Researcher: The target is an archaeal OB domain-containing protein: MRQSKSTHRAKKTQAYRQKVSELVADSPVHRIELVLLRVYPRRMVYSDQYVGPVAAACGRDETGIVGVVLWNEQIEKVKVGDVLRIESGWCRSRNGELVVSTGKNGTMQILHR

The starting antibody Fv is: VH: QVQLVQSGAEVKKPGSSVKVSCKASGGTISSNFISWVRQAPGQGLEWMGWILPKRGITNYAQKFQGRVIITADESSNTAYMELNSLKSEDTAVYYCAKDANDEGIFGFIKENVGLDIWGQGTMVTVSS VL: DIVLTQTPLSLPVSLGDQASISCRSSQSMLDSILDSYLHWYLQKPGQSPKLLIYKVSNRASGVPDRFSGSGSGTDFTLKISRVEAEDLGVYFCSQPDTNQRSTFGAGTKLELK

Here is the predicted structure of the unmutated complex.
Amino acid sequence: MRQSKSTHRAKKTQAYRQKVSELVADSPVHRIELVLLRVYPRRMVYSDQYVGPVAAACGRDETGIVGVVLWNEQIEKVKVGDVLRIESGWCRSRNGELVVSTGKNGTMQILHR
Amino acid sequence: QVQLVQSGAEVKKPGSSVKVSCKASGGTISSNFISWVRQAPGQGLEWMGWILPKRGITNYAQKFQGRVIITADESSNTAYMELNSLKSEDTAVYYCAKDANDEGIFGFIKENVGLDIWGQGTMVTVSS
Amino acid sequence: DIVLTQTPLSLPVSLGDQASISCRSSQSMLDSILDSYLHWYLQKPGQSPKLLIYKVSNRASGVPDRFSGSGSGTDFTLKISRVEAEDLGVYFCSQPDTNQRSTFGAGTKLELK
Repeated sequence: MRQSKSTHRAKKTQAYRQKVSELVADSPVHRIELVLLRVYPRRMVYSDQYVGPVAAACGRDETGIVGVVLWNEQIEKVKVGDVLRIESGWCRSRNGELVVSTGKNGTMQILHR
Repeated sequence: QVQLVQSGAEVKKPGSSVKVSCKASGGTISSNFISWVRQAPGQGLEWMGWILPKRGITNYAQKFQGRVIITADESSNTAYMELNSLKSEDTAVYYCAKDANDEGIFGFIKENVGLDIWGQGTMVTVSS
Repeated sequence: DIVLTQTPLSLPVSLGDQASISCRSSQSMLDSILDSYLHWYLQKPGQSPKLLIYKVSNRASGVPDRFSGSGSGTDFTLKISRVEAEDLGVYFCSQPDTNQRSTFGAGTKLELK
């Protein structure tokens, strides 16, 4: 019976921390942990779904570097050197580079300062 | 492909107002930034402001703050630019233009990508 | 407001020449993760402007590959590898500020010698 085995594997994959090297554009990010390397100046964004400040940033783990998008209060909460955890986030490609963020429904927490 | 067709040329006296229309066809513009850009004879391009029609949010160049009103009517797929207290230096061709908008950072936040579709322009002449 | 300085203001060429047009921004909005929002437009005589290059280096639909854009920080360049008659006209750069208010450069007229 294939159904019981696929159920067990699905639960195990939800426990894993994703790595930068495993990211796929236009896909959910269940959980990733990044050291914040740099935060760029913020800018205003006006769209159908979000109006407010956004800042680009760079984060890394042991497998690589990835762009991070911070928005609204997230910008003020972080400092370079923080270890961030993003859960239920999103990954997209921008001009050939991957970026991750919390998206609309994800969360961000600072694990270490 | 979206096309933008503007209202016809106008001759105005100083102190009056003008309202130029910009009707879109071939697609809705409700989720696109719609900019107004003018060009005085023999001069360069001057950005005046934009509207995001679905949210009704506007943003104006400081030079035009207080004199320009940009609106949109989603039901008619039309944007408008009204310029008040006209002066002779307001003589120009007025363009509307649609930002291409791409899916932005998260696939649902649109970003300005540049003005990919332009109207034909509306000549407004202000003379005494 | 951002000031965009284009050089040269007039660029006389022969057909087949390589042409290079510079745009310098008074403010850096460079972000290694997010594109700079520097765009190029061409206005041919008697026509509306047309988008040529968006976000520094991306060609708009239908734009020939002899056009290329490059740059970062405050310095941006548009190149035409082989000028053709239909390339004559005025080139404008454009960039928004952090509050999404745009400006245009003064223009560079590409014209025959």

Modeller: Every structure and outcome here comes from prediction, with no binding measured.

Researcher: I number each chain sequentially, with H: for heavy, L: for light and no prefix for the target. H:Ile109 packs against Tyr50 and Trp71, L:Asp31 against Tyr40 and Ala56, and L:Thr98 against Arg43, with a backbone hydrogen bond to Met44. How is binding affected by H:Ile109→Val, L:Asp31→Leu and L:Thr98→Glu together?

Modeller: Positively, in the prediction, so this becomes the current lead. H:Val109 meets Val45 and Trp71, L:Leu31 grazes Tyr40, and L:Glu98 keeps the backbone bond. The pose shifts, taking H:Phe106 from Trp71 to Val54, Ala55 and Ala56. That hydrophobic seat may help, but no single mutation can take credit.

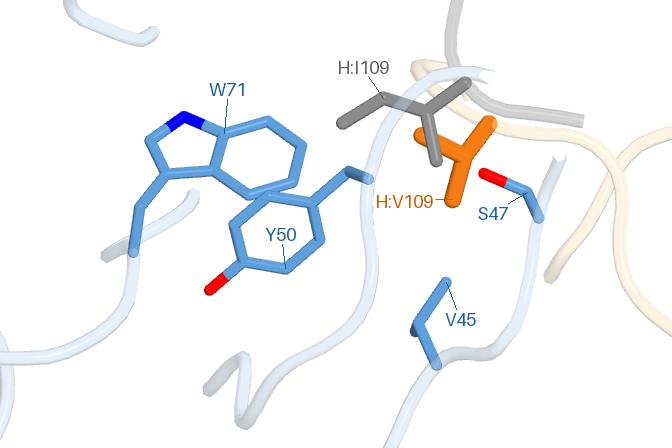
H:Ile109→Val near Val45, Tyr50 and Trp71, with the old side chain gray, the new orange and target residues blue. These views use one predicted model apiece and draw its polar contacts as dashes; the text counts only contacts that most of the models share.

Researcher: H:Ser31 hydrogen-bonds to Asp48, H:Ile57 contacts Tyr46 and Val51, and the H:Gly107 backbone bonds to Arg92. H:Phe108 lies against Val69, Trp71, Trp90, Arg92 and Val99 through Ser101. Would ordering H:Ser31→Gly, H:Ile57→Thr, H:Gly107→Asn and H:Phe108→Leu give me a better binder?

Modeller: No, a much worse predicted binder. It has no reliable placement on the target. Losing such a well-surrounded ring is one plausible cause.

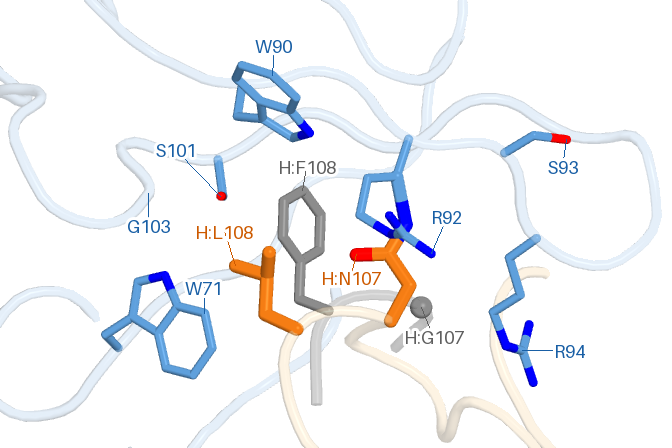
H:Phe108→Leu and H:Gly107→Asn near Trp71, Trp90 and Arg92.

Researcher: H:Phe106 rests on Val54, Ala55, Ala56 and Val69. With H:Phe106→Tyr, would the complex be more or less stable?

Modeller: More stable, as modelled, and it becomes the current lead. Tyrosine gives up Ala55 but reaches Val45. It probably suits this patch by keeping the aromatic ring while extending a little farther.

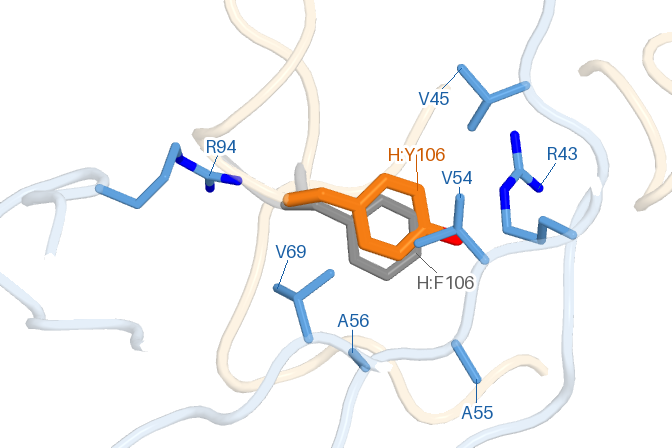
H:Phe106→Tyr among Val45, Val54, Ala56 and Val69.

Researcher: L:Leu30 only brushes Arg38 and Tyr40. Give me a call on L:Leu30→Tyr: keep, cut, or indifferent?

Modeller: Cut; predicted binding worsens. The new ring does settle against Tyr40, so the contacts don't explain the loss.

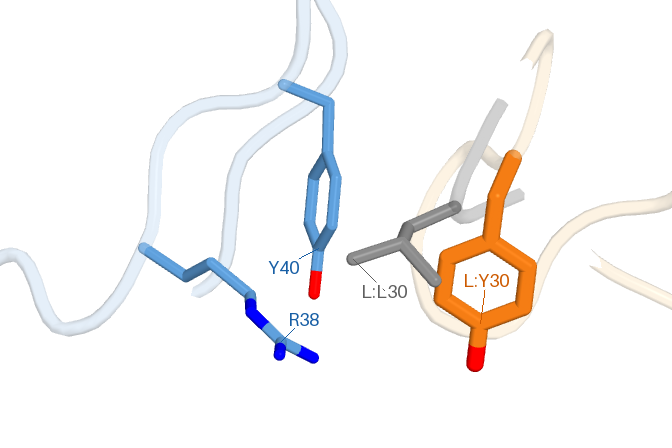
L:Leu30→Tyr beside Arg38 and Tyr40.

Researcher: The H:Ile105 backbone bonds to Arg94, H:Asn112 grazes Tyr46, L:Leu34 skims Ala56 and Arg94, and L:Asp35 has no lasting contact. How is binding affected by H:Ile105→Leu, H:Asn112→Val, L:Leu34→His and L:Asp35→Pro?

Modeller: Very negatively, by prediction. The candidate finds no convincing pose. Since these side chains make little contact, altered loop shapes may be responsible, perhaps through proline's restricted backbone.

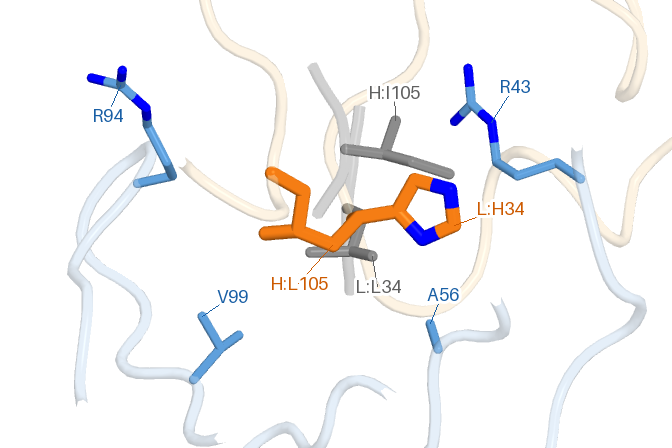
H:Ile105→Leu and L:Leu34→His near Arg43, Ala56 and Arg94.

Researcher: H:Tyr106 covers Val45, Val54, Ala56 and Val69, while H:Ile57 contacts Tyr46 and Val51, H:Ile105 bonds to Arg94 and H:Asn112 grazes Tyr46. Would H:Ile57→Leu, H:Ile105→Arg, H:Tyr106→Glu and H:Asn112→Ala give me a better binder?

Modeller: No, it is expected to be far worse, and its position on the target is uncertain. Glutamate among valines is a likely liability, as is arginine near Arg94, though neither is isolated.

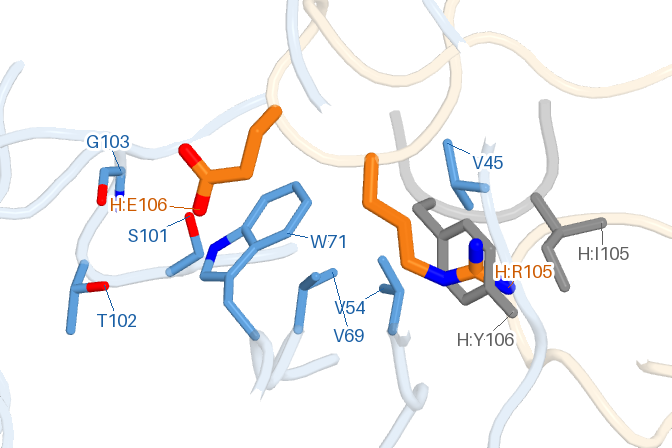
H:Tyr106→Glu and H:Ile105→Arg laid onto the earlier pose, near Val45, Val54, Val69 and Trp71.

Researcher: Take H:Tyr106→Asp alone, on that same patch of valines and alanine. More or less stable?

Modeller: Much less stable, as computed. Aspartate touches Val69 and Trp71 but leaves Val45, Val54 and Ala56. H:Phe108 also loses Val69 and Val99, and H:Ile105 its bond to Arg94. A short, charged side chain probably can't cover this nonpolar surface, and its neighbours suffer too.

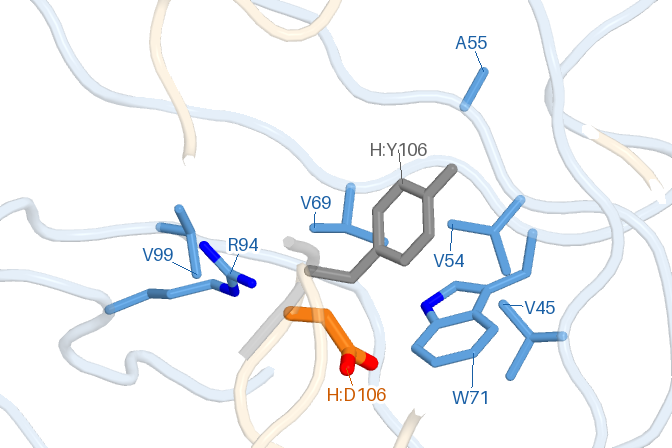
H:Tyr106→Asp near Val45, Val54, Val69 and Trp71.

Researcher: H:Asn112 makes only glancing contact with Tyr46. Keep or cut H:Asn112→Gln?

Modeller: Cut; modelled binding declines. Glutamine holds no steady contact. H:Glu103 gains a salt bridge to Arg92 and H:Leu52 reaches Ser47, but L:Lys55 comes near the similarly charged Arg94. Asparagine may help position the loop.

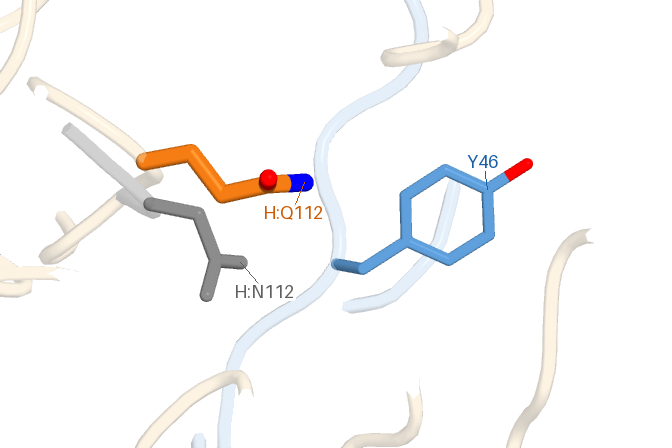
H:Asn112→Gln beside Tyr46.

Researcher: L:Asn99 lightly touches Met44 and Tyr46. How is binding affected by L:Asn99→Ala?

Modeller: Negatively, according to the prediction. Alanine makes the same faint contacts, which leaves the drop unexplained.

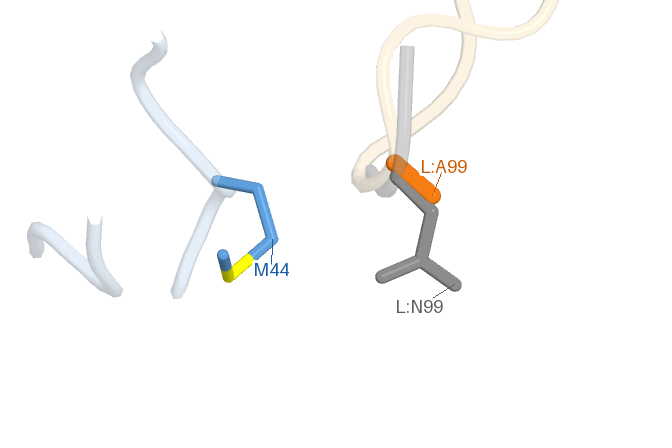
L:Asn99→Ala beside Met44.

Researcher: H:Leu52 contacts Tyr46, and H:Val109 contacts Val45 and Trp71. L:Leu34 skims Ala56 and Arg94, and L:Pro96 skims Arg43. Would ordering H:Leu52→Phe, H:Val109→Ile, L:Leu34→Ala and L:Pro96→Glu give me a better binder?

Modeller: Yes, a better predicted binder, and now the current lead. H:Phe52 spans Tyr46 and Ser47, the restored H:Ile109 keeps valine's partners, L:Ala34 has no steady contact, and L:Glu96 only grazes Arg43. Elsewhere, H:Lys54 reaches Asp48 and the L:Asp97 backbone bonds to Arg43, while H:Glu111 leaves Val45. Fuller coverage from Arg43 to Asp48 may explain the group's gain.

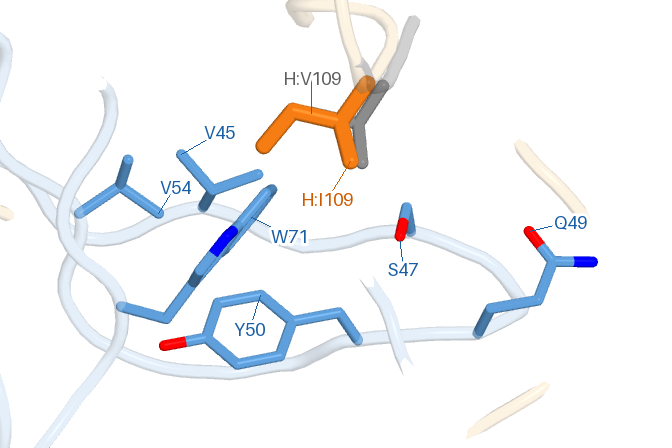
H:Val109→Ile among Val45, Tyr50, Val54 and Trp71.

Researcher: H:Phe108 still occupies its site by Val69, Trp71 and Trp90, H:Ile109 meets Val45 and Trp71, and H:Asn112 brushes Tyr46. With H:Phe108→Pro, H:Ile109→Val and H:Asn112→Gln, is the complex more or less stable?

Modeller: Less stable, as modelled. Proline retains only Arg92, valine adds Tyr50, and glutamine loses touch. Salt bridges form from H:Glu103 to Arg92 and L:Asp35 to Arg94, but apparently don't compensate. The missing ring is a suspect, though the glutamine also hurts alone in an earlier lead.

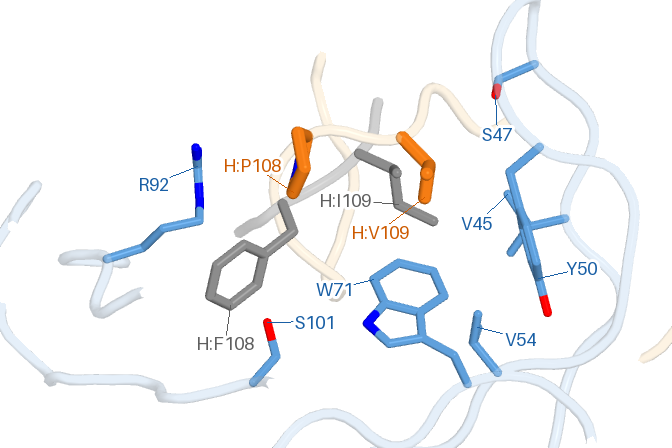
H:Phe108→Pro and H:Ile109→Val near Val45, Trp71 and Arg92.

Researcher: The H:Gly104 backbone bonds to Arg94, which H:Ile105 now only grazes. H:Gly107 skims Arg92 and Arg94, and H:Asn112 skims Tyr46. What's your call on H:Gly104→Ser, H:Ile105→Leu, H:Gly107→His and H:Asn112→Glu?

Modeller: Cut; predicted binding falls sharply. Serine's backbone bonds to Arg92, leucine meets Arg94, histidine meets Trp90, and glutamate forms a salt bridge with Arg43. However, H:Tyr106 slips off Ala55 and Ala56 toward Trp71, and H:Phe108 leaves Val69. Glycine allows unusual backbone angles, so replacing both may unseat the rings.

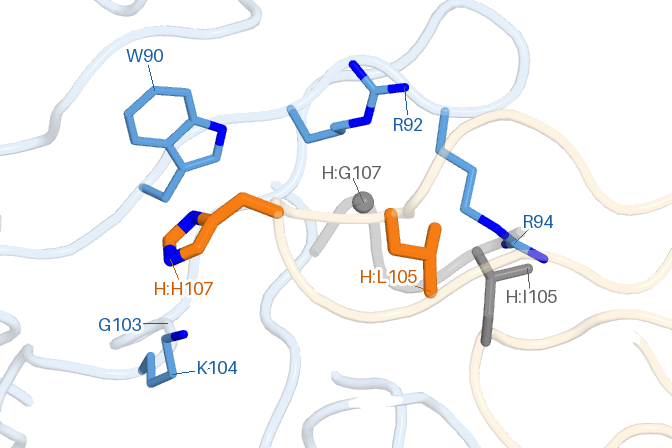
H:Ile105→Leu and H:Gly107→His near Trp90, Arg92 and Arg94, with the old binder laid onto the new pose.

Researcher: L:Gln100 hydrogen-bonds to Arg43 and the Met44 backbone, and leans on Tyr46. How is binding affected by L:Gln100→Gly?

Modeller: The predicted effect is strongly negative. Glycine merely brushes Arg43, and H:Phe52 loses Tyr46 too. Glutamine's length and amide probably anchor this stretch of the target.

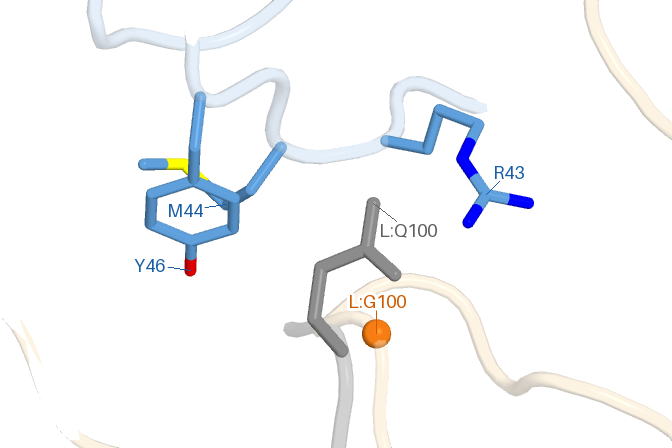
L:Gln100→Gly beside Arg43, Met44 and Tyr46.

Researcher: H:Phe52 contacts Tyr46 and Ser47, H:Asp102 and H:Glu103 graze Arg94, and H:Glu111 grazes Arg43. Would H:Phe52→Trp, H:Asp102→Tyr, H:Glu103→Asp and H:Glu111→Lys give me a better binder?

Modeller: No, a far worse one by prediction. Tryptophan adds Val51, but H:Arg55 and H:Ile57 lose it, and H:Ser31 loses its bond to Asp48. H:Asp103 still grazes Arg94, while H:Tyr102 and H:Lys111 make no lasting contact. Crowding by tryptophan and reduced negative charge near the arginines could both contribute.

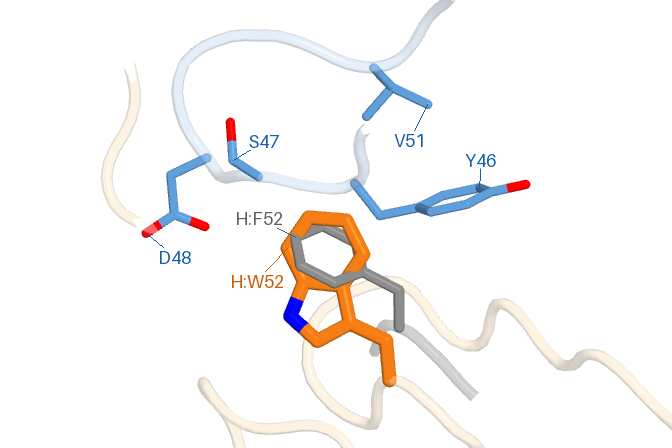
H:Phe52→Trp near Tyr46, Ser47, Asp48 and Val51.

Researcher: H:Asn32 has no steady contact with the target. Does H:Asn32→Ser make the complex more or less stable?

Modeller: Less stable, as computed. Serine doesn't engage the target either. L:Gln100 loses its bond to Arg43, while L:Asp35 gains a salt bridge to Arg94, so the effect seems indirect.

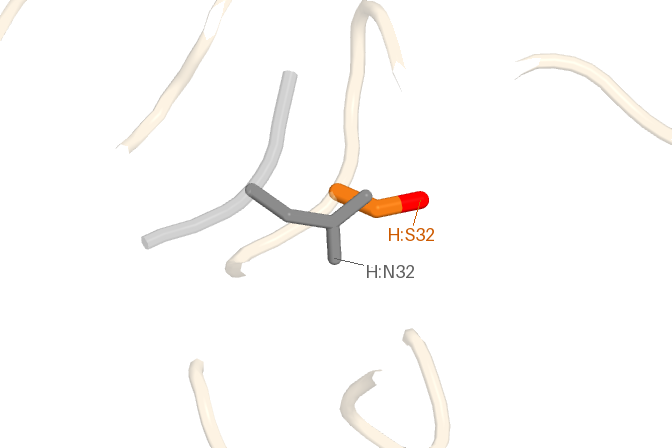
H:Asn32→Ser, with no target residue close enough to draw.

Researcher: H:Phe108 sits in its site by Trp71 and Trp90, H:Lys110 brushes Tyr46, and H:Leu115 makes no steady contact. Keep or cut H:Phe108→Pro, H:Lys110→Leu and H:Leu115→Met?

Modeller: Cut; expected binding weakens. Proline again keeps only Arg92, leucine grazes Ser47, and methionine stays out of contact. The salt bridges to Arg92 and Arg94 appear again, but H:Ile109 leaves Val45 and L:Gln100 loses its bond to Arg43. Lost aromatic packing is a likely cause, though not isolated.

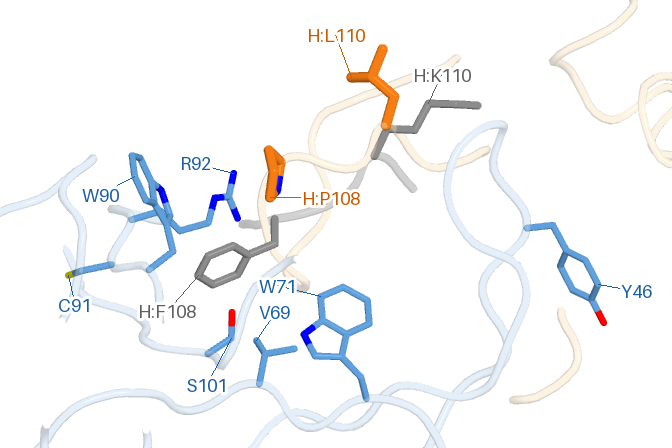
H:Phe108→Pro and H:Lys110→Leu near Tyr46, Trp71, Trp90 and Arg92.

Researcher: Which design comes out best?

Modeller: The current lead, carrying H:Leu52→Phe, H:Phe106→Tyr, L:Asp31→Leu, L:Leu34→Ala, L:Pro96→Glu and L:Thr98→Glu. It is predicted to bind far better than the start, with moderate confidence in its interface. Its sequence is: VH: QVQLVQSGAEVKKPGSSVKVSCKASGGTISSNFISWVRQAPGQGLEWMGWIFPKRGITNYAQKFQGRVIITADESSNTAYMELNSLKSEDTAVYYCAKDANDEGIYGFIKENVGLDIWGQGTMVTVSS VL: DIVLTQTPLSLPVSLGDQASISCRSSQSMLLSIADSYLHWYLQKPGQSPKLLIYKVSNRASGVPDRFSGSGSGTDFTLKISRVEAEDLGVYFCSQEDENQRSTFGAGTKLELK

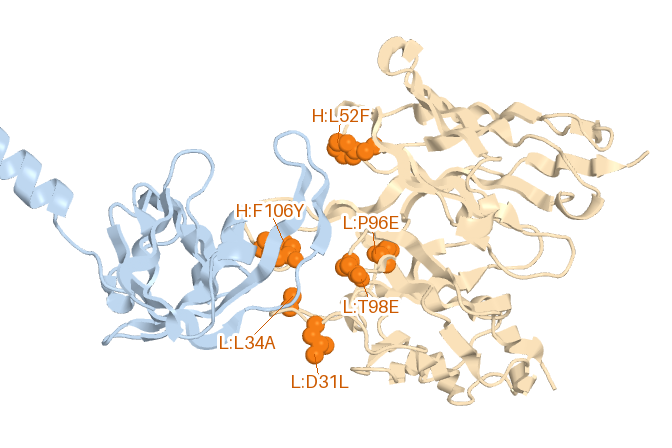
The final complex, with the target pale blue, the binder pale orange and side chains that differ from the start as orange spheres.

Researcher: What does this target want from a binder?

Modeller: The predictions favor hydrophobic side chains from the third heavy-chain loop lying across the target's strands. H:Tyr106 covers Val54 through Ala56, H:Phe108 sits by Val69, Trp71 and Trp90, and H:Ile109 meets Val45 and Trp71. Tyrosine at H:106 is the only gain traced to one mutation. The case for phenylalanine at H:108 rests on grouped changes.

They also favor surrounding Tyr46 with H:Phe33, H:Trp50, H:Phe52 and H:Ile57, with polar partners beside it: H:Ser31 and H:Lys54 for Asp48, and especially L:Gln100 for Arg43 and the Met44 backbone.

They argue against an acid at H:106, removing the L:Gln100 side chain and, less directly, replacing H:Phe108 or the nearby glycines. Added salt bridges don't rescue candidates that lose core packing. Even H:Asn32, H:Asn112 and L:Asn99, with little or no target contact, fare better unchanged.